# Side-chain substitutions in a minibinder against a YqgF-like protein

The target was a YqgF/RNase H-like domain-containing protein from Actinomycetota, and the binder was a helical miniprotein of 63 residues.

Target sequence: MNILSIDYGERYLGLAVYVTKSNTKFALKIVDTKKSDLIEVLKNVVSEYSISKVAIGYPIGLNNNPTRMSGLTDEFIKNILLNKLDIDVIKVDERMTSSVVTKSNKERIDDISALEILETYLSNV

Starting binder sequence: QRRMSEEALRRFAREKVEEFFRKTSDPALERIADRMAESAARLMRRGRAAEAVEQVERFIAAQ

Structure prediction before any mutation:
Amino acid sequence: MNILSIDYGERYLGLAVYVTKSNTKFALKIVDTKKSDLIEVLKNVVSEYSISKVAIGYPIGLNNNPTRMSGLTDEFIKNILLNKLDIDVIKVDERMTSSVVTKSNKERIDDISALEILETYLSNV
Amino acid sequence: QRRMSEEALRRFAREKVEEFFRKTSDPALERIADRMAESAARLMRRGRAAEAVEQVERFIAAQ
Repeated sequence: MNILSIDYGERYLGLAVYVTKSNTKFALKIVDTKKSDLIEVLKNVVSEYSISKVAIGYPIGLNNNPTRMSGLTDEFIKNILLNKLDIDVIKVDERMTSSVVTKSNKERIDDISALEILETYLSNV
Repeated sequence: QRRMSEEALRRFAREKVEEFFRKTSDPALERIADRMAESAARLMRRGRAAEAVEQVERFIAAQ
């Protein structure tokens, strides 16, 4: 069972992968949706790594109140992951991640954020 | 517990991946090893050395 984790954003998505046979996880890439066709990139990743499940970060506000990003994430799950890719999806509560994501002035870290989401998911199985 | 500089951990990860390549001709596994090595290097740059070392060691042990 290979897992794709996603740090969803409106423009940039971070991707990370777990490969069960190799027992390895890695930050894979950051997708800039202004420069790439997101659906095609995701289909290629699913095929290349034989992905059977997506773990996606879910941003929940204080007291379990939905945020705007929660709603956008739900739409992405429904319209793209479930509808276009027909793949199993698990929401990972981003409040449960233990790592502090520190903004770098020199590089984006969305794929490292996806790796943290993946690690949170894996620690629960 | 490894306590290594960022440069030493990056070199360690690359050397382990290169050693693995000498033992295999599977292009798909080689691609995974390259991705793992780059991911470990990025973790090192972010000050997450223990995670980077664990990632490399877990990969090596599974082969």

The target's site included a strand running from Asn23 to Leu28, with Val19 and the helical residues Glu48 and Tyr49 nearby. It extended to a loop and helix spanning Glu107 to Glu119, where acidic and aliphatic side chains mingled. The binder faced this surface with its second and third helices.

All structures and affinity changes described here were computed, and none was measured experimentally. Each variant was compared with the template, meaning the best design up to that point.

## Variant 1: R35D

R35D was expected to reduce affinity. In the binder's second helix, Arg35 had rested against the target's Phe26 and Leu28. With the shorter, acidic aspartate, the complex could not be modeled reliably, so the new contacts were unknown. The starting design remained the template.

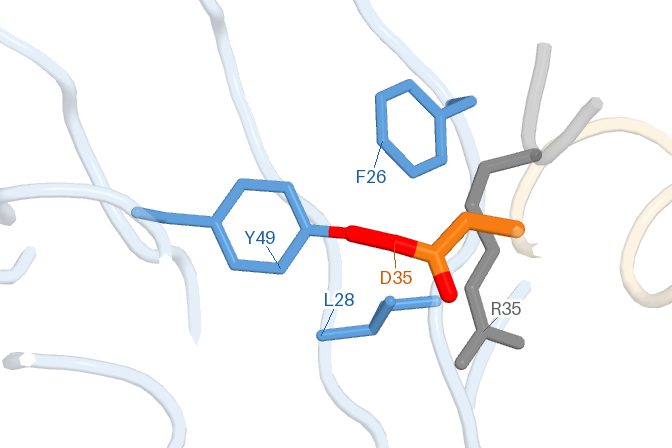
R35D near the target's Phe26, Leu28 and Tyr49, with the old side chain in gray, the new one in orange and target residues in blue. Only one of the repeated predictions is pictured each time, with dashes for its possible hydrogen bonds; the text counts only contacts that most of the models share.

## Variant 2: T24N + E38L + R42K

This combination was expected to enhance affinity, and it became the template. The binder's Arg42 had formed salt bridges with the target's Glu107 and Asp111. Lys42 kept the bridge to Asp111, a hydrogen bond to the Arg108 backbone and contact with Ile112, while simply lying against Glu107. Binder positions 24 and 38 made no lasting target contact before or after. Lysine appeared to suit this acidic patch, but the gain could not be assigned to one substitution.

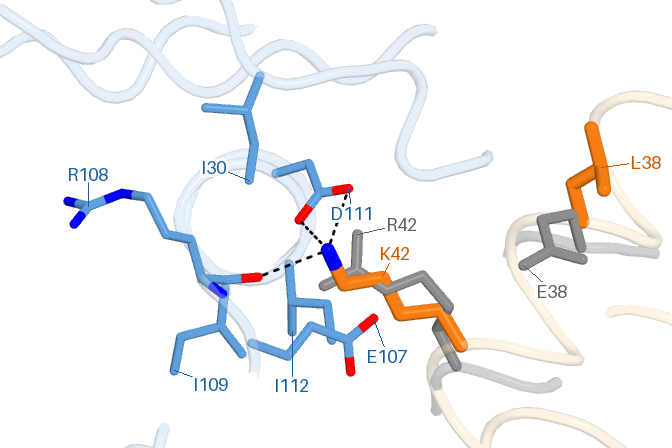
R42K and E38L, with the target's Ile30, Glu107, Arg108, Ile109, Asp111 and Ile112.

## Variant 3: E7A + V17A + R35D

Expected affinity was essentially unchanged by E7A + V17A + R35D, so the template stayed. In that template, binder Arg35 also formed a salt bridge with the target's Glu48 and a hydrogen bond with Tyr49. Asp35 gave up Glu48 and Leu28 but retained Phe26 and the hydrogen bond. The binder's Arg31 came against the target's Glu48 and Tyr49, perhaps compensating. Both alanine substitutions lay in the first helix, out of contact with the target.

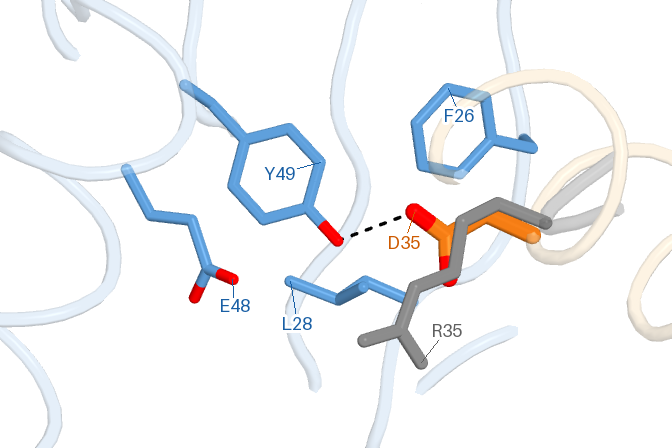
R35D with the target's Phe26, Leu28, Glu48 and Tyr49.

## Variant 4: R35D

Made alone on the current template, R35D was expected to reduce affinity and was not kept. Binder Asp35 touched the target's Leu28 and hydrogen-bonded to Tyr49, but lost Phe26 and the Glu48 salt bridge. Removing that charge pair was a plausible cost, although the preceding variant had absorbed the same loss.

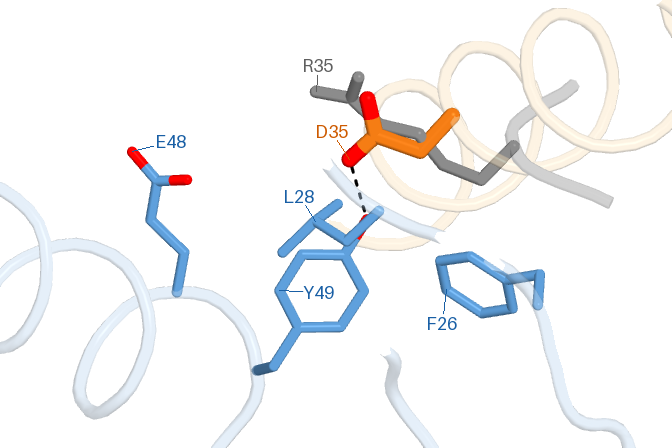
R35D beside the target's Phe26, Leu28, Glu48 and Tyr49.

## Variant 5: K42N

A large reduction in affinity was expected from K42N, which was discarded. Binder Lys42 had reached the target's Asp111 and the Arg108 backbone, and no dependable binding arrangement emerged with asparagine. Since both arginine and lysine had fitted here, the position probably needed length and positive charge, which asparagine lacks.

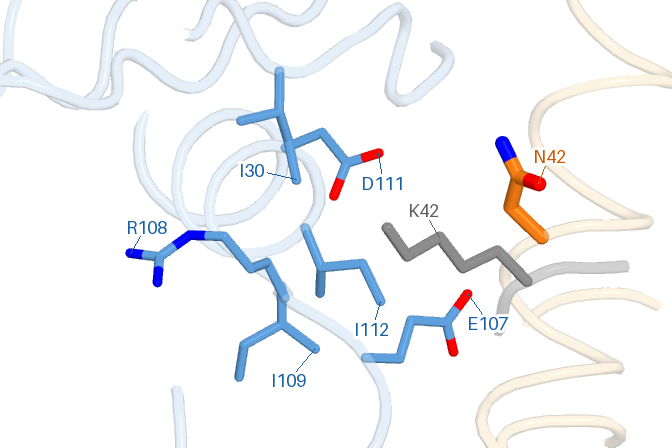
K42N laid onto the earlier design's pose, with the target's Ile30, Glu107, Arg108, Ile109, Asp111 and Ile112.

## Variant 6: R31M + S39Y + E51F + R58S

These substitutions were expected to reduce affinity sharply and were dropped. The variant's placement on the target was uncertain. In the template, binder Ser39 sat against the target's Phe26 and hydrogen-bonded to the Ala27 backbone, a close approach that tyrosine may have obstructed. Binder Arg58 had touched the target's Asn23, Glu51 had lain near target glutamates, and Arg31 had no regular contact. No single cause was isolated.

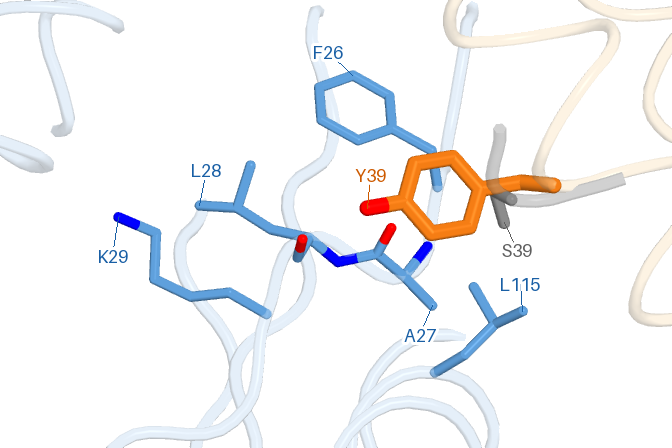
S39Y laid onto the earlier design's pose, with the target's Phe26, Ala27, Leu28, Lys29 and Leu115.

## Variant 7: M36R

M36R was expected to reduce affinity greatly, leaving the template in place. Met36, in the binder's second helix, had contacted the target's Thr24, and the arginine variant gave no trustworthy complex. A bulky, charged group was probably hard to accommodate against the strand where flexible, nonpolar methionine had fitted.

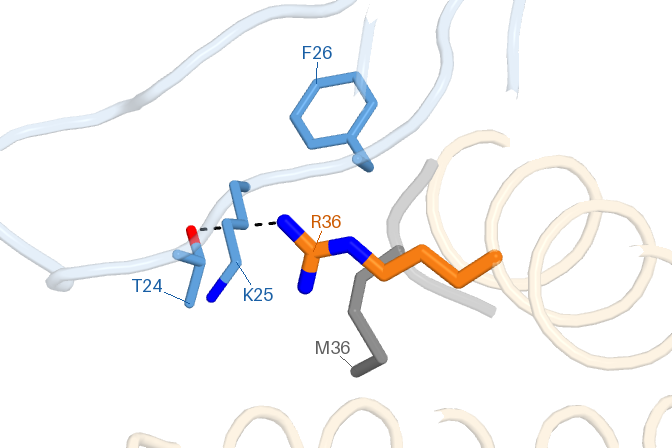
M36R with the target's Thr24, Lys25 and Phe26.

## Variant 8: E30R + R35D + Q63N

This set left expected affinity about the same and was not adopted. Binder Asp35 again retained the target's Phe26 and Tyr49 while losing Leu28 and Glu48. At the binder's C terminus, Asn63 preserved glutamine's hydrogen bond to the target's Ser22 backbone and also rested against that residue. Binder position 30 made no persistent contact with either side chain.

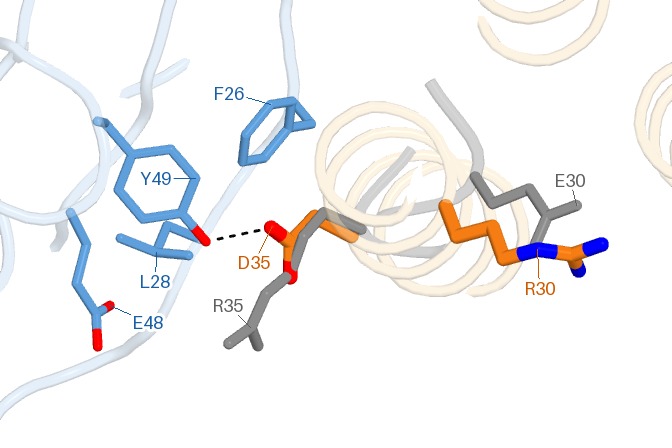
R35D and E30R, with the target's Phe26, Leu28, Glu48 and Tyr49.

## Variant 9: S39Q + L43I + R58N

Affinity was expected to fall steeply with S39Q + L43I + R58N, and the template was retained. The variant could not be positioned with confidence. Glutamine may have crowded the target's Phe26 and Ala27, where binder Ser39 had sat. Isoleucine changed the shape of the side chain facing the target's Ile112, and asparagine shortened the one reaching its Asn23. Any of these could have contributed.

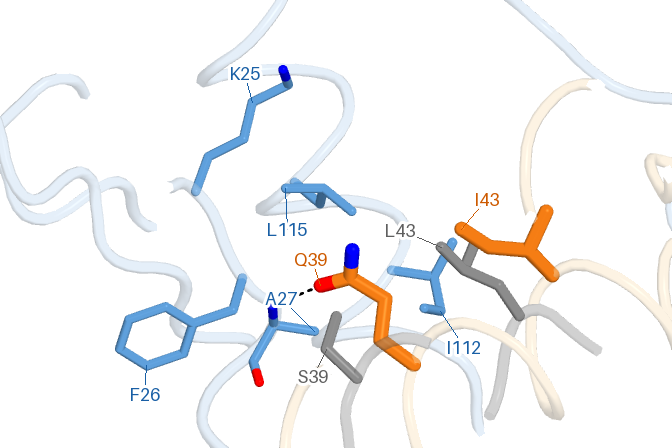
S39Q and L43I, with the target's Lys25, Phe26, Ala27, Ile112 and Leu115.

## Variant 10: A13V + A28M + R35D + A41P

Together, these substitutions were expected to enhance affinity, and all entered the template. Binder Met28 reached the target's Tyr49, which alanine had not. Asp35 lost the Glu48 salt bridge but touched the target's Phe26, Leu28 and Tyr49, keeping the hydrogen bond to the tyrosine. Binder Arg31 also settled against Glu48 and Tyr49. Positions 13 and 41 remained out of contact.

Fuller coverage of the tyrosine may have helped, although no substitution could be credited separately. R35D had been unfavorable alone, so its effect seemed to depend on the accompanying changes.

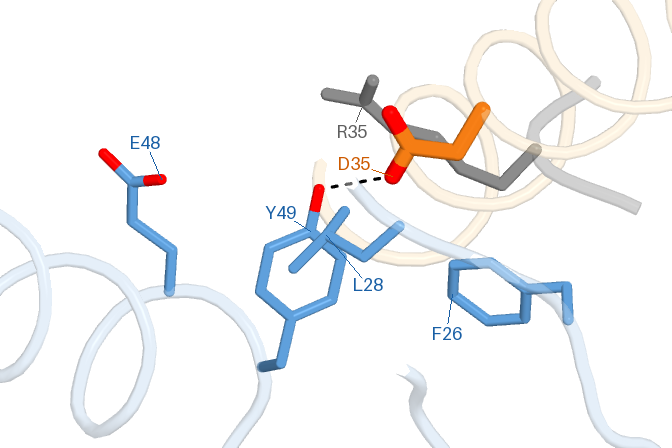
R35D and the target's Phe26, Leu28, Glu48 and Tyr49.

## Variant 11: A49G + E51D + V56I

Enhanced affinity was expected for this set of third-helix substitutions, which was carried forward. Binder Glu51 had lain close to the target's Glu119, whereas the shorter Asp51 made no consistent contact, possibly easing repulsion. Binder positions 49 and 56 did not engage the target in either form. Elsewhere, binder Arg46 gained contact with the target's Ile112 and Arg48 lost its salt bridge to Glu116, so the source of the benefit remained uncertain.

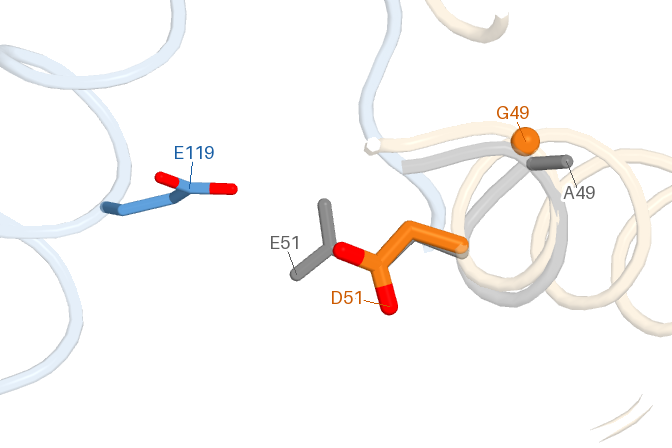
E51D and A49G, with the target's Glu119.

## Variant 12: Q1S + R14E + M36F

Q1S + R14E + M36F was expected to reduce affinity substantially and was set aside. Binder positions 1 and 14 stayed clear of the target. Phe36 touched the target's Phe26, as Met36 had, but contacts were lost between binder Met28 and target Glu48, Asp35 and Tyr49, and Lys42 and Ile109.

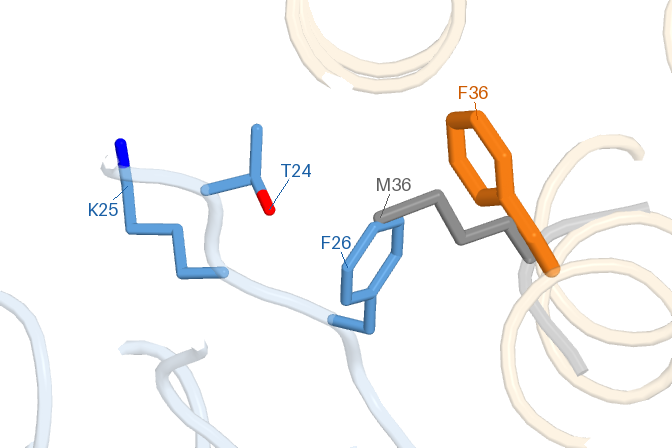
M36F with the target's Thr24, Lys25 and Phe26.

## Variant 13: M36F

By itself, M36F was also expected to cause a large reduction in affinity, and methionine was retained. Binder Phe36 still met the target's Phe26, and the third helix gained contacts. However, binder Ile32 lost the target's Val19, and Asp35 lost contact with the rings of Phe26 and Tyr49. The rigid phenyl group probably disturbed the fit of its neighbors.

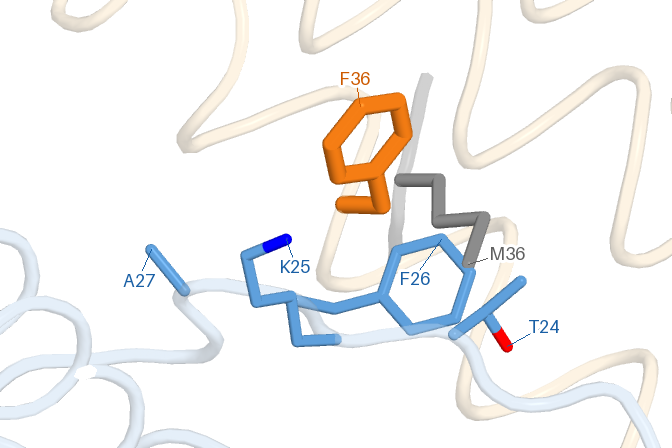
M36F beside the target's Thr24, Lys25, Phe26 and Ala27.

## Variant 14: D35Q + R48Q + R58F

This variant was expected to reduce affinity severely and was not kept. Its binding geometry was unresolved. In the template, binder Asp35 had hydrogen-bonded to the target's Tyr49, Arg48 had paired with Glu119, and Arg58 had bonded to the Asn23 backbone. Glutamine cannot form a salt bridge, nor can a phenyl ring donate a conventional hydrogen bond, so several polar links may have failed together.

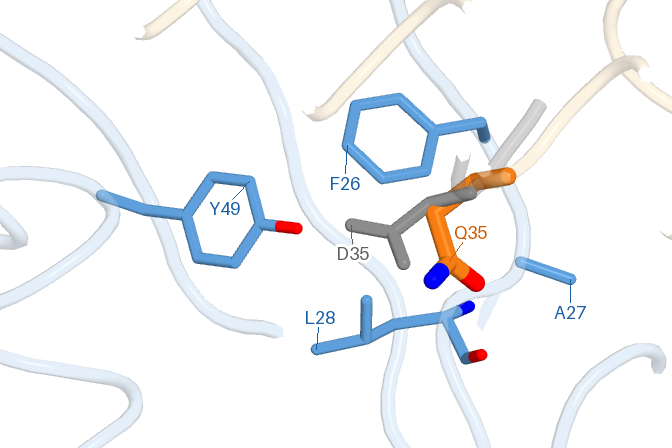
D35Q with the target's Phe26, Ala27, Leu28 and Tyr49.

## Variant 15: L43F + R48I + Q55N

A marked reduction in affinity was expected for L43F + R48I + Q55N, so the template stood. No reliable complex was obtained. Phenylalanine added bulk where binder Leu43 had met the target's Ile112, and isoleucine removed the charge paired with its Glu119. Asparagine may have been too short to preserve the hydrogen bond from binder Gln55 to the target's Lys25 backbone. These effects were not separated.

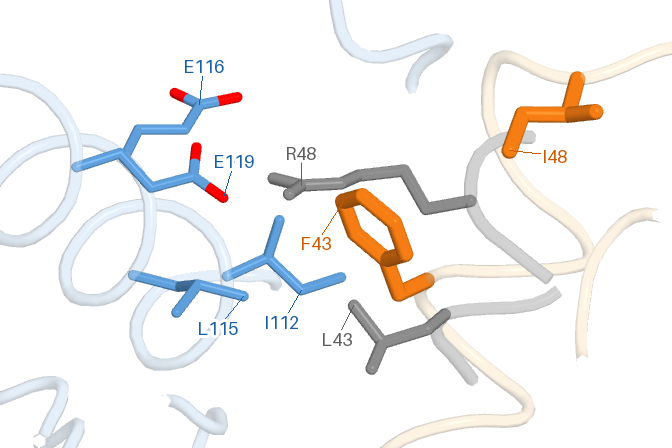
L43F and R48I, with the target's Ile112, Leu115, Glu116 and Glu119.

## Variant 16: E7A

E7A was expected to have little effect on affinity and was not adopted. Neither glutamate nor alanine at this position in the binder's first helix engaged the target, consistent with the neutral result.

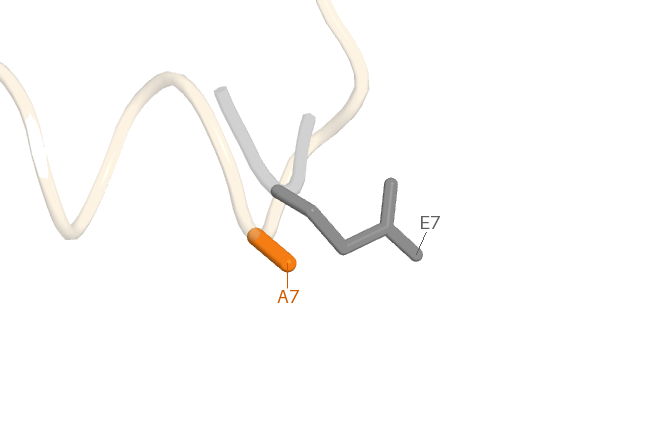
E7A, with no target residue close enough to be drawn.

## Variant 17: F21K

F21K was expected to enhance affinity greatly, and it became the template. Neither Phe21 nor Lys21, in the binder's first helix, made a sustained contact with the target, so the contacts did not explain the gain. An indirect effect on helix packing or overall charge was possible.

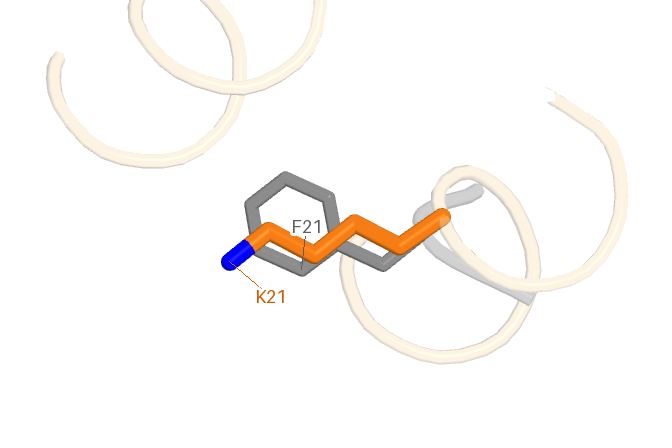
F21K, with no target residue near enough to be shown.

## Variant 18: R3N + R10L + M36F

Reduced affinity was expected for this combination, which was discarded. Binder positions 3 and 10 stayed off the interface. Phe36 touched the target's Thr24 and Lys25 as well as Phe26, but binder Asp35 lost the target's Leu28, Lys42 lost Ile109, and Arg46 lost Ile112. As before, the ring appeared to fit at the expense of other contacts.

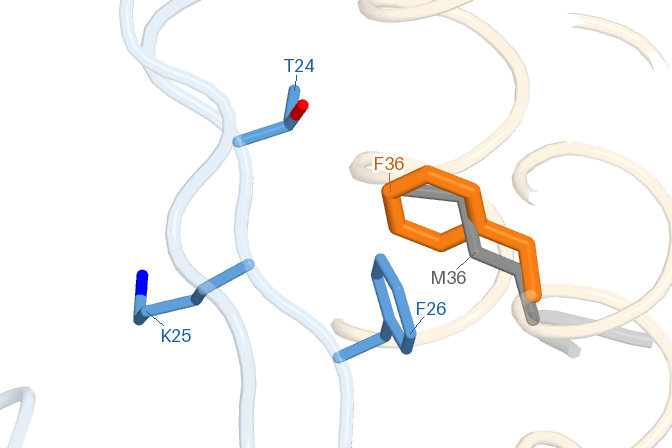
M36F near the target's Thr24, Lys25 and Phe26.

## The final design

Variant 17 was the best overall, with a confidently modeled interface and much higher expected affinity than the starting design. It carried A13V + F21K + T24N + A28M + R35D + E38L + A41P + R42K + A49G + E51D + V56I.

Final binder sequence: QRRMSEEALRRFVREKVEEFKRKNSDPMLERIADDMALSAPKLMRRGRGADAVEQIERFIAAQ

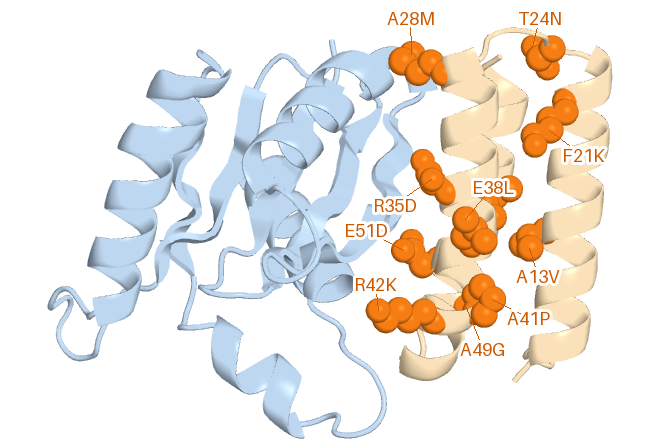
The whole final complex, with the target in pale blue, the binder in pale orange and side chains that differ from the start as orange spheres.

## What the predictions favored against this target

The binder's second helix carried most of the interface. Its Met28, Arg31, Ile32, Asp35 and Met36 covered the target's patch around Val19, Phe26, Leu28, Glu48 and Tyr49, combining nonpolar contact with a hydrogen bond to the tyrosine. Position 36 favored flexible methionine over phenylalanine or arginine, while aspartate at 35 was acceptable only alongside other substitutions. Small Ser39 and aliphatic Leu43 were best retained, although their replacements were tried only in combinations.

The target's acidic region favored long, positive binder side chains: Lys42 at Asp111, Arg45 at Glu107 and Arg48 at Glu119. Of these, only position 42 was changed alone. Binder Arg46 lay against the target's Ile109 and Ile112, while Gln55 and Arg58 hydrogen-bonded to the strand's backbone. A shorter acid at binder position 51 accompanied a gain, though it still sat near the target's Glu119 in the final model. Away from the interface, lysine was strongly favored over phenylalanine at binder position 21.

The predictions argued against added bulk at binder positions 36 and 39, a short neutral residue at 42, and removing several polar links to the target at once.